# Tuning a minibinder against Hydra diamine acetyltransferase 2

The starting design is a 73-residue minibinder that lays its first strand along an N-terminal strand of diamine acetyltransferase 2 from Hydra vulgaris. Every structure and binding outcome here is a computed prediction, not an experimental measurement.

Target: MNYDKYIYWNMKSIQIRHAGINDCDGVIDMIKELAIFQNFGSSEITNTSNILIRDGFGSGEKWFQIFVAEANKKENEEEKMLVGFVLFFRSYSSWNGRILRIDDIYVKPEFRGNGVGTKLLKEVAKEAIKENCVRIHWNVLDWNENAKKFYEKCGAKVESDWQMWVLKGESLQNFVKS

Starting design: MVIIAVYEEDDVDDPELLAELRRENKGLETVEDVEAALRELKAKGVDITDEDIERILSDVRSLGKILVRIRFV

In silico complex, binder last:
Amino acid sequence: MNYDKYIYWNMKSIQIRHAGINDCDGVIDMIKELAIFQNFGSSEITNTSNILIRDGFGSGEKWFQIFVAEANKKENEEEKMLVGFVLFFRSYSSWNGRILRIDDIYVKPEFRGNGVGTKLLKEVAKEAIKENCVRIHWNVLDWNENAKKFYEKCGAKVESDWQMWVLKGESLQNFVKS
Amino acid sequence: MVIIAVYEEDDVDDPELLAELRRENKGLETVEDVEAALRELKAKGVDITDEDIERILSDVRSLGKILVRIRFV
């Protein structure tokens, strides 16, 4: 058993902040951890730290934003560790206007149940209000009842009338050629 | 690994989290209760020093009504 170490935190010491370039390696690691939790192989993740930097932190159009949750590694150390993140982006409803869409929200297993997920979601909600968005959207895997219950407690409701359709890979390439 | 989380009760906005914390905080309502729990962790081989315990208790003393959660991971 691995009980010889401890982490102490005061809830006020958990910081939610915008990710910087130096966080991208840690965010990719957490994306891979989430994929494994969701029963996907980490090899299905083709995104990389360099691609995140290009698309979210470069000089061009930003395709997404990230908040990270950060904690101290040990008492009296200046070292920090990422314990969660949320990746989101601007979207649009032709009917209603601006939307923020969350692609991923994740909290490391050992930090779950302490309000970190709520803090991350609240930061996106604050951003949505600041930008005059009409709502926040995200998807939940069909089998993930714990996540559904969490989101229902937050006041979210499922919209089951729509299906997400995908055209990808060779089918996308062939469609353009035909 | 052992995770020791300290909350100030008035800062906990999520009612369900608050209810969970209150259930888990039974027997951890005083500074003396928290000290006894931390010393038990040390006795069980957790790498927590007397100095660490005093720093945590200093936080506990400095907050208003507190809730403490100890989780084994």

Binder residues V2, I4 and V6 form backbone hydrogen bonds with the target between K5 and M11. On one side, the binder's third helix and the loop before it cover target Y6 and Y8. On the other, binder Y7, L17 and R69 meet the target loop around G113 and N114. Each design adds one mutation to the incumbent, the best design so far.

## I48S

With I48S, predicted binding stays about the same. This binder loop residue touches target Y6 as either isoleucine or serine, so a large hydrophobic side chain seems unnecessary here. The starting design remains the incumbent.

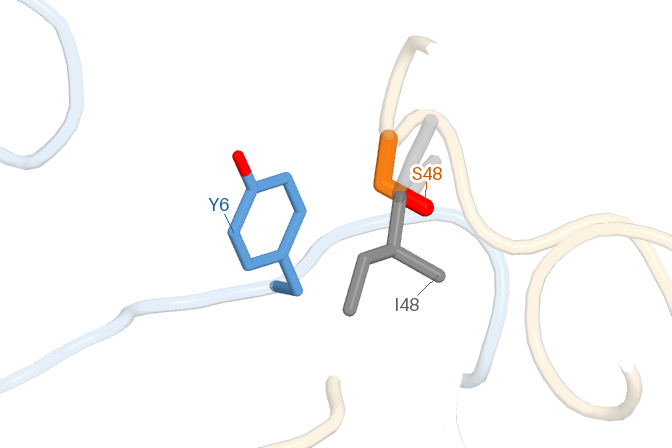
I48S beside target Y6, with the old side chain gray, the new one orange and target residues blue. Throughout, dashed lines are the polar contacts of just the one model drawn; the text goes by what most predictions agree on, which may be fewer bonds.

## V46M

The predicted affinity of V46M exceeds the incumbent's. Methionine keeps valine's contact with target Y6, and the binder loop gains a backbone hydrogen bond to target Y3. The longer, flexible side chain may let the loop settle closer to the target's N-terminus. V46M is carried forward.

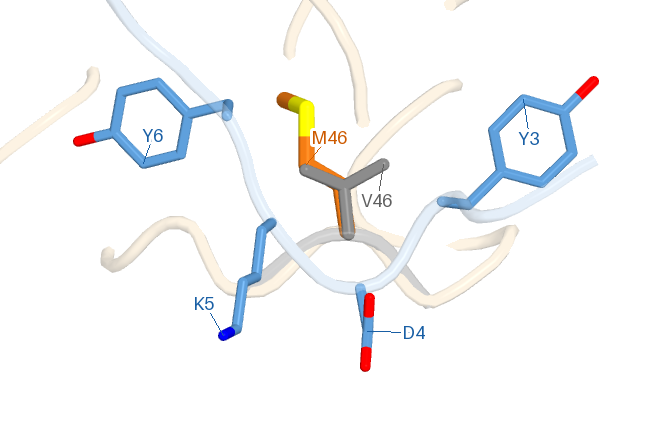
V46M near target Y3, D4, K5 and Y6, with the old binder laid onto the new pose.

## F72R

With F72R, the binder is expected to bind much as before. On the binder's second strand, phenylalanine touches target M1 and Y3, while arginine keeps only Y3. The aromatic ring appears dispensable, but the swap is not kept.

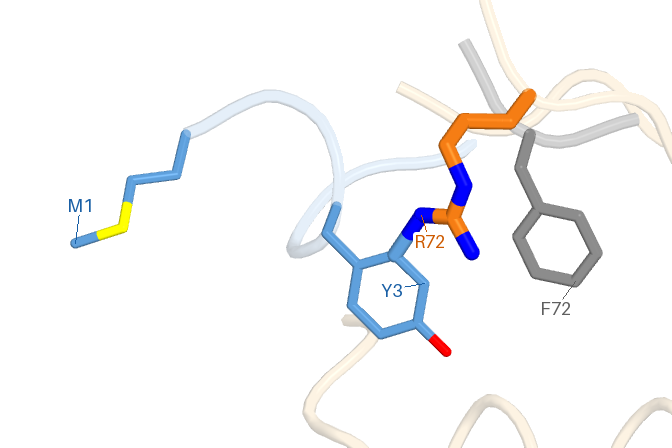
F72R with target M1 and Y3.

## I56T

I56T is predicted to bind far worse. Isoleucine in the binder's third helix rests against target Y8, and with threonine no reliable complex is predicted. A smaller, polar side chain probably covers that ring poorly, and it also suits a helix less well.

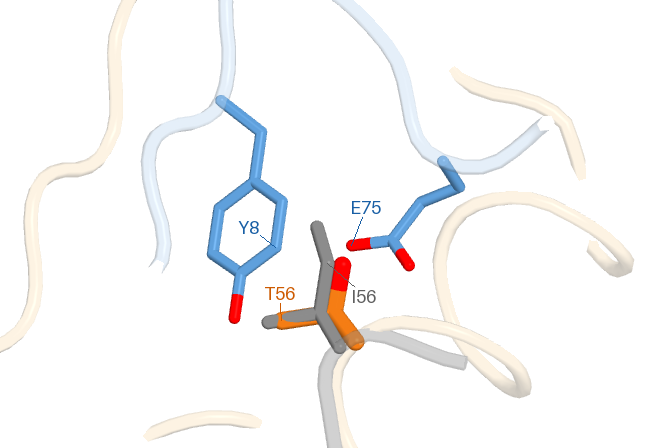
I56T laid onto the earlier design's pose, near target Y8 and E75.

## D13S

For D13S, modelled binding deteriorates. The aspartate's backbone hydrogen-bonds to target G113, whereas serine loses that bond and only grazes target K122. Since the lost bond belongs to the backbone, the side chain may act indirectly, by shaping this binder loop.

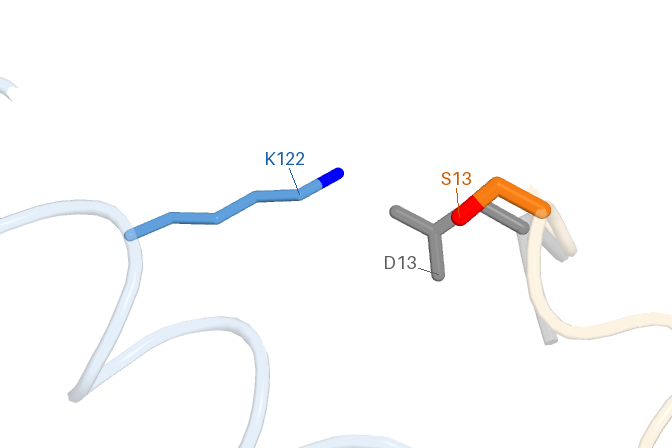
D13S near target K122, with the old binder laid onto the new pose.

## D11S

The expected affinity of D11S trails the incumbent's. In the same binder loop, D11 forms a salt bridge with target K12. Neutral serine cannot replace that pairing, which may explain why the variant's placement becomes uncertain.

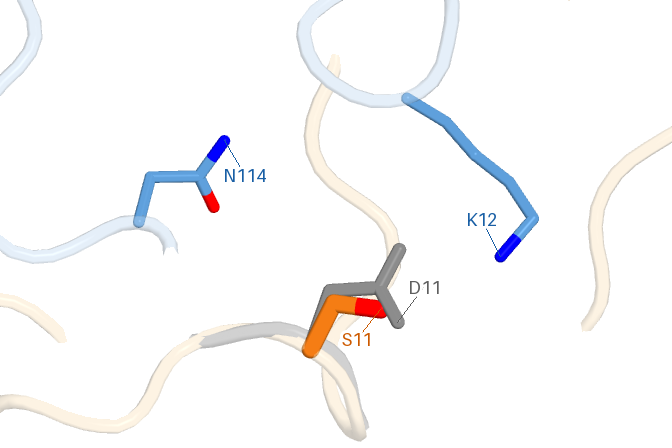
D11S laid onto the earlier design's pose, near target K12 and N114.

## I56W

With I56W, the binder is predicted to bind far less tightly. Tryptophan replaces the helix isoleucine lying against target Y8, and no dependable binding mode emerges. Taken with threonine, this suggests that the site needs the right size as well as hydrophobicity.

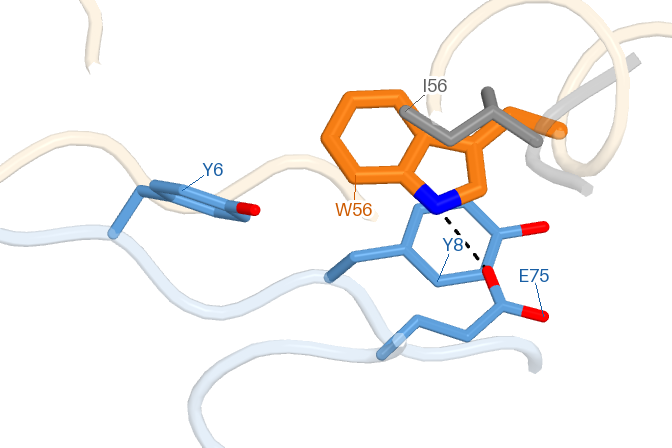
I56W with target Y6, Y8 and E75.

## L17M

For L17M, the prediction is weaker binding. Leucine in the binder's first helix touches target G113. Methionine extends to N114 and G115 as well, while binder A5 loses touch with target M11. Wider contact need not mean a better fit, and the cause of the decline is unclear.

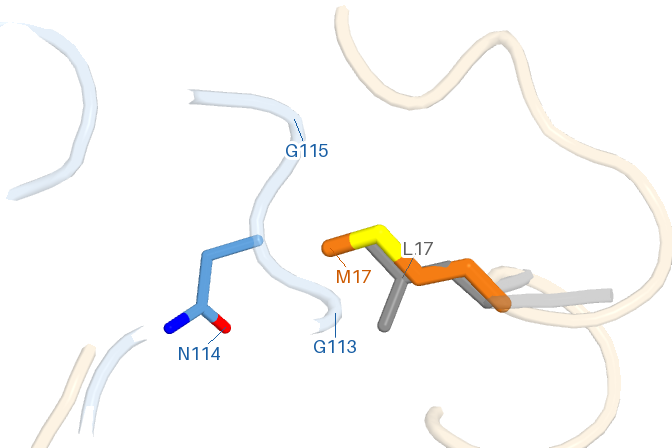
L17M against target G113, N114 and G115, with the old binder laid onto the new pose.

## L63R

For L63R, computed binding deteriorates sharply. This binder loop leucine lies against target K12, and the arginine variant cannot be placed with confidence. Bringing a positive charge next to the lysine is a plausible cause.

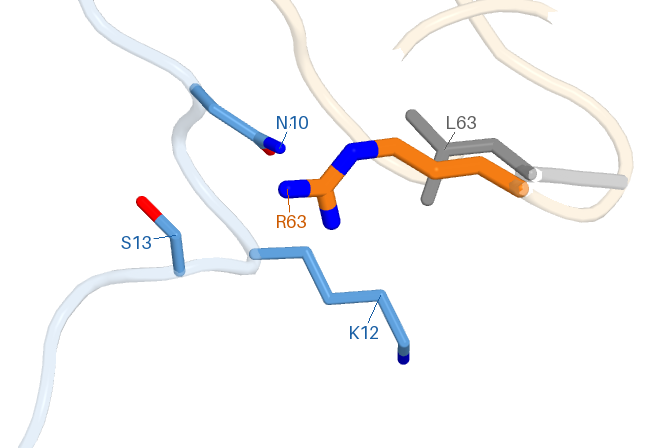
L63R laid onto the earlier design's pose, near target N10, K12 and S13.

## L17Q

The predicted affinity of L17Q falls below the incumbent's. Glutamine keeps leucine's contact with target G113, hydrogen-bonds to its backbone and touches N114. Both replacements at binder position 17 are longer and more flexible, so leucine's compact shape may suit this loop better.

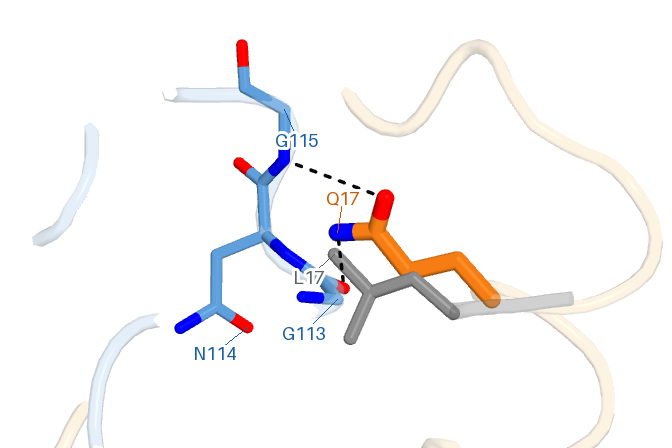
L17Q against target G113, N114 and G115, with the old binder laid onto the new pose.

## L63F

With L63F, the binder is expected to hold the target more tightly. Like leucine, phenylalanine rests on target K12, and its ring could suit both the lysine's hydrocarbon stem and its charge. Salt bridges also appear from binder D52 to target K74 and from binder R55 to target E78, so the benefit may not be purely local. L63F joins V46M in the incumbent.

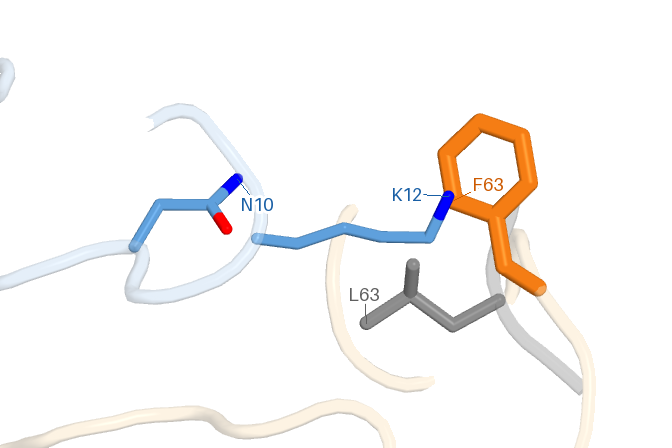
L63F with target N10 and K12.

## I4V

I4V is predicted to bind much worse. Binder I4 sits within the paired strand, bonding to the backbone of target I7 and W9 while its side chain meets Y8. The valine variant has no trustworthy predicted placement. Valine could make the same backbone bonds, so the missing carbon probably matters for packing, against Y8 or within the binder.

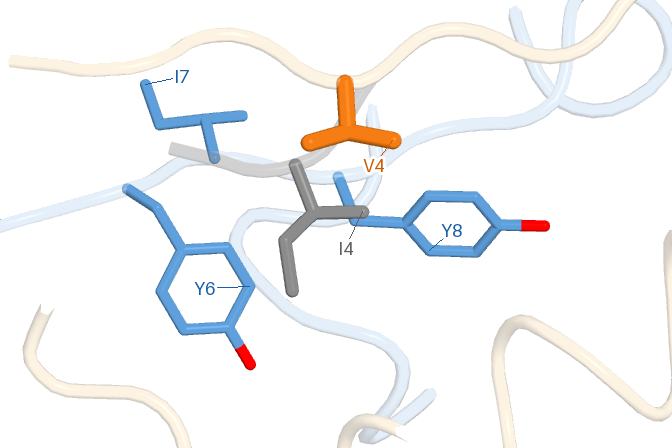
I4V with target Y6, I7 and Y8.

## M46Q

For M46Q, modelled binding deteriorates greatly. In the incumbent, this loop methionine touches target Y3 and Y6, with a backbone hydrogen bond to Y3. Glutamine is similar in length but polar, and leaves the complex uncertain. The tyrosines seem to prefer a nonpolar neighbor.

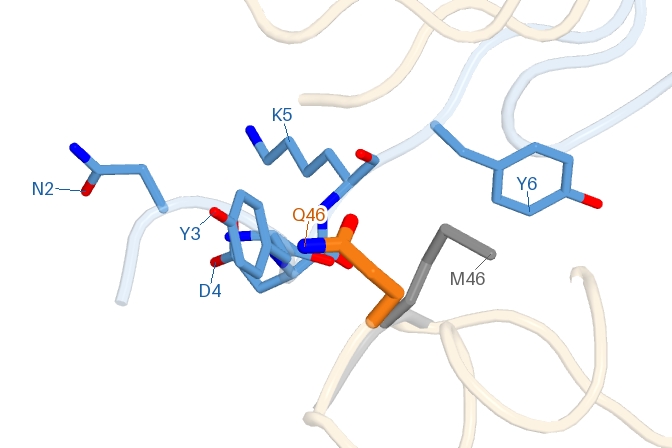
M46Q laid onto the earlier design's pose, near target N2, Y3, D4, K5 and Y6.

## D52F

The predicted affinity of D52F trails the incumbent's by a wide margin. From the binder's third helix, aspartate hydrogen-bonds to target Y6 and pairs with K74. Phenylalanine touches Y6, Y8 and K74 but can form neither polar bond. Binder D13 and D14 also lose their hydrogen bonds to the target's G113 loop, suggesting a wider shift.

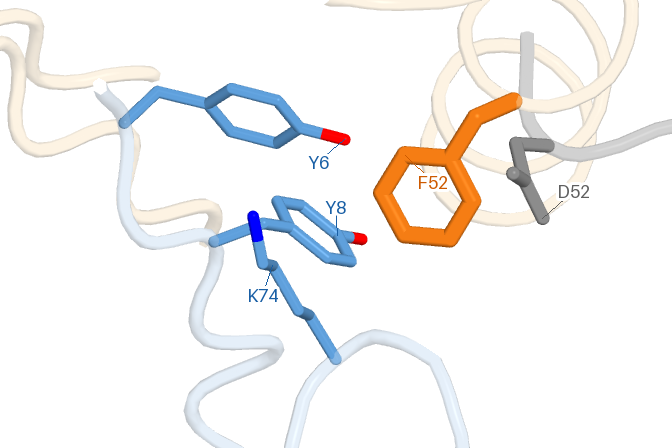
D52F with target Y6, Y8 and K74.

## A5K

With A5K, the binder is predicted to bind more tightly. On the binder's first strand, alanine touches only target M11. Lysine adds contact with W9 and a hydrogen bond to the backbone of E110, so its nonpolar stem and polar tip both appear useful. A5K is carried forward with V46M and L63F.

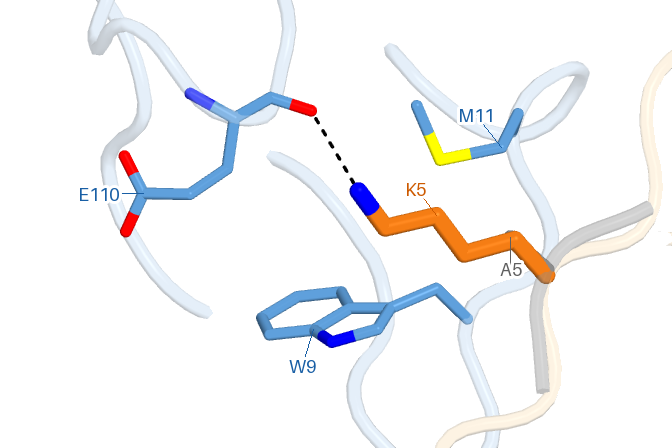
A5K with target W9, M11 and E110.

## I48L

I48L leaves predicted binding about the same. Leucine preserves this binder loop's contact with target Y6, as serine did, which again points to a tolerant position. The incumbent keeps isoleucine.

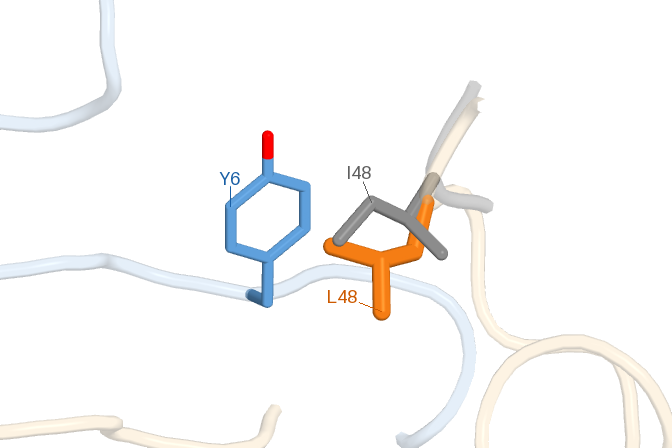
I48L beside target Y6.

## I56L

For I56L, computed binding persists at about the same level. Leucine takes over the helix's contact with target Y8. Unlike threonine or tryptophan, it matches isoleucine in both size and hydrophobicity, which may be what this site requires. The incumbent stands.

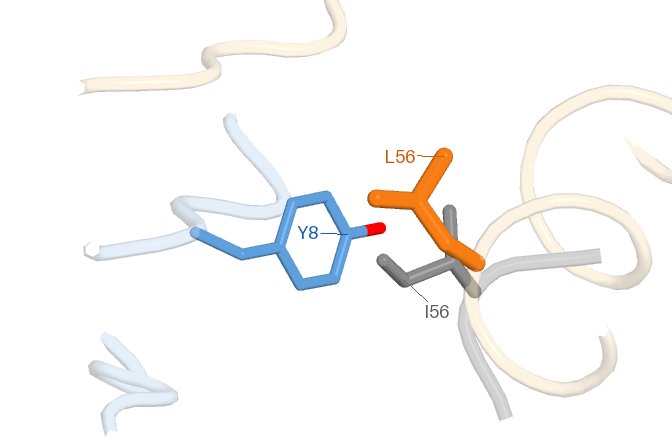
I56L against target Y8.

## What this target wants from a binder

The best design is A5K/V46M/L63F, predicted to bind far better than the start and with a confidently modelled interface.

Final design: MVIIKVYEEDDVDDPELLAELRRENKGLETVEDVEAALRELKAKGMDITDEDIERILSDVRSFGKILVRIRFV

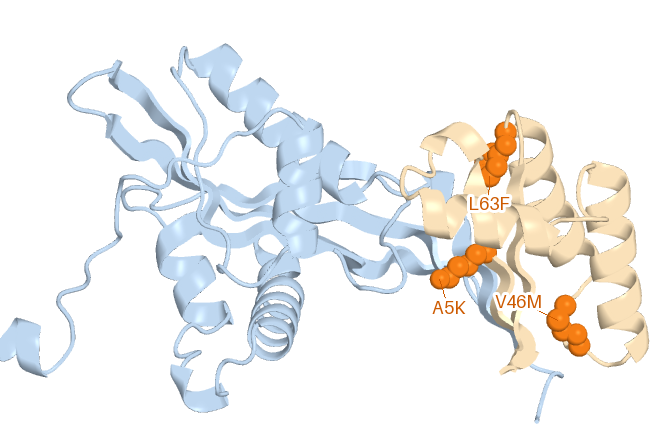
The final complex, with the target pale blue, the binder pale orange and the A5K, V46M and L63F side chains as orange spheres.

The predictions favor a binder strand paired with the target from K5 to M11, with well-fitted nonpolar side chains around the target's tyrosines. That means isoleucine at binder position 4 and isoleucine or leucine at 56 against Y8, and methionine at 46 against Y6. Binder positions 48 and 72 tolerate the substitutions tried.

Around this core, the predictions favor lysine at binder position 5, reaching across target W9 and M11 to E110, and phenylalanine at 63 against target K12. They also favor keeping binder D11 for target K12, D52 for Y6 and K74, and D13 and L17 for the G113 loop.

The changes predicted to hurt are shrinking binder position 4, making 46 polar, making 56 small and polar or very bulky, lengthening 17, placing a positive charge at 63, and giving up the aspartates at 11, 13 or 52, even for a side chain that touches more of the target.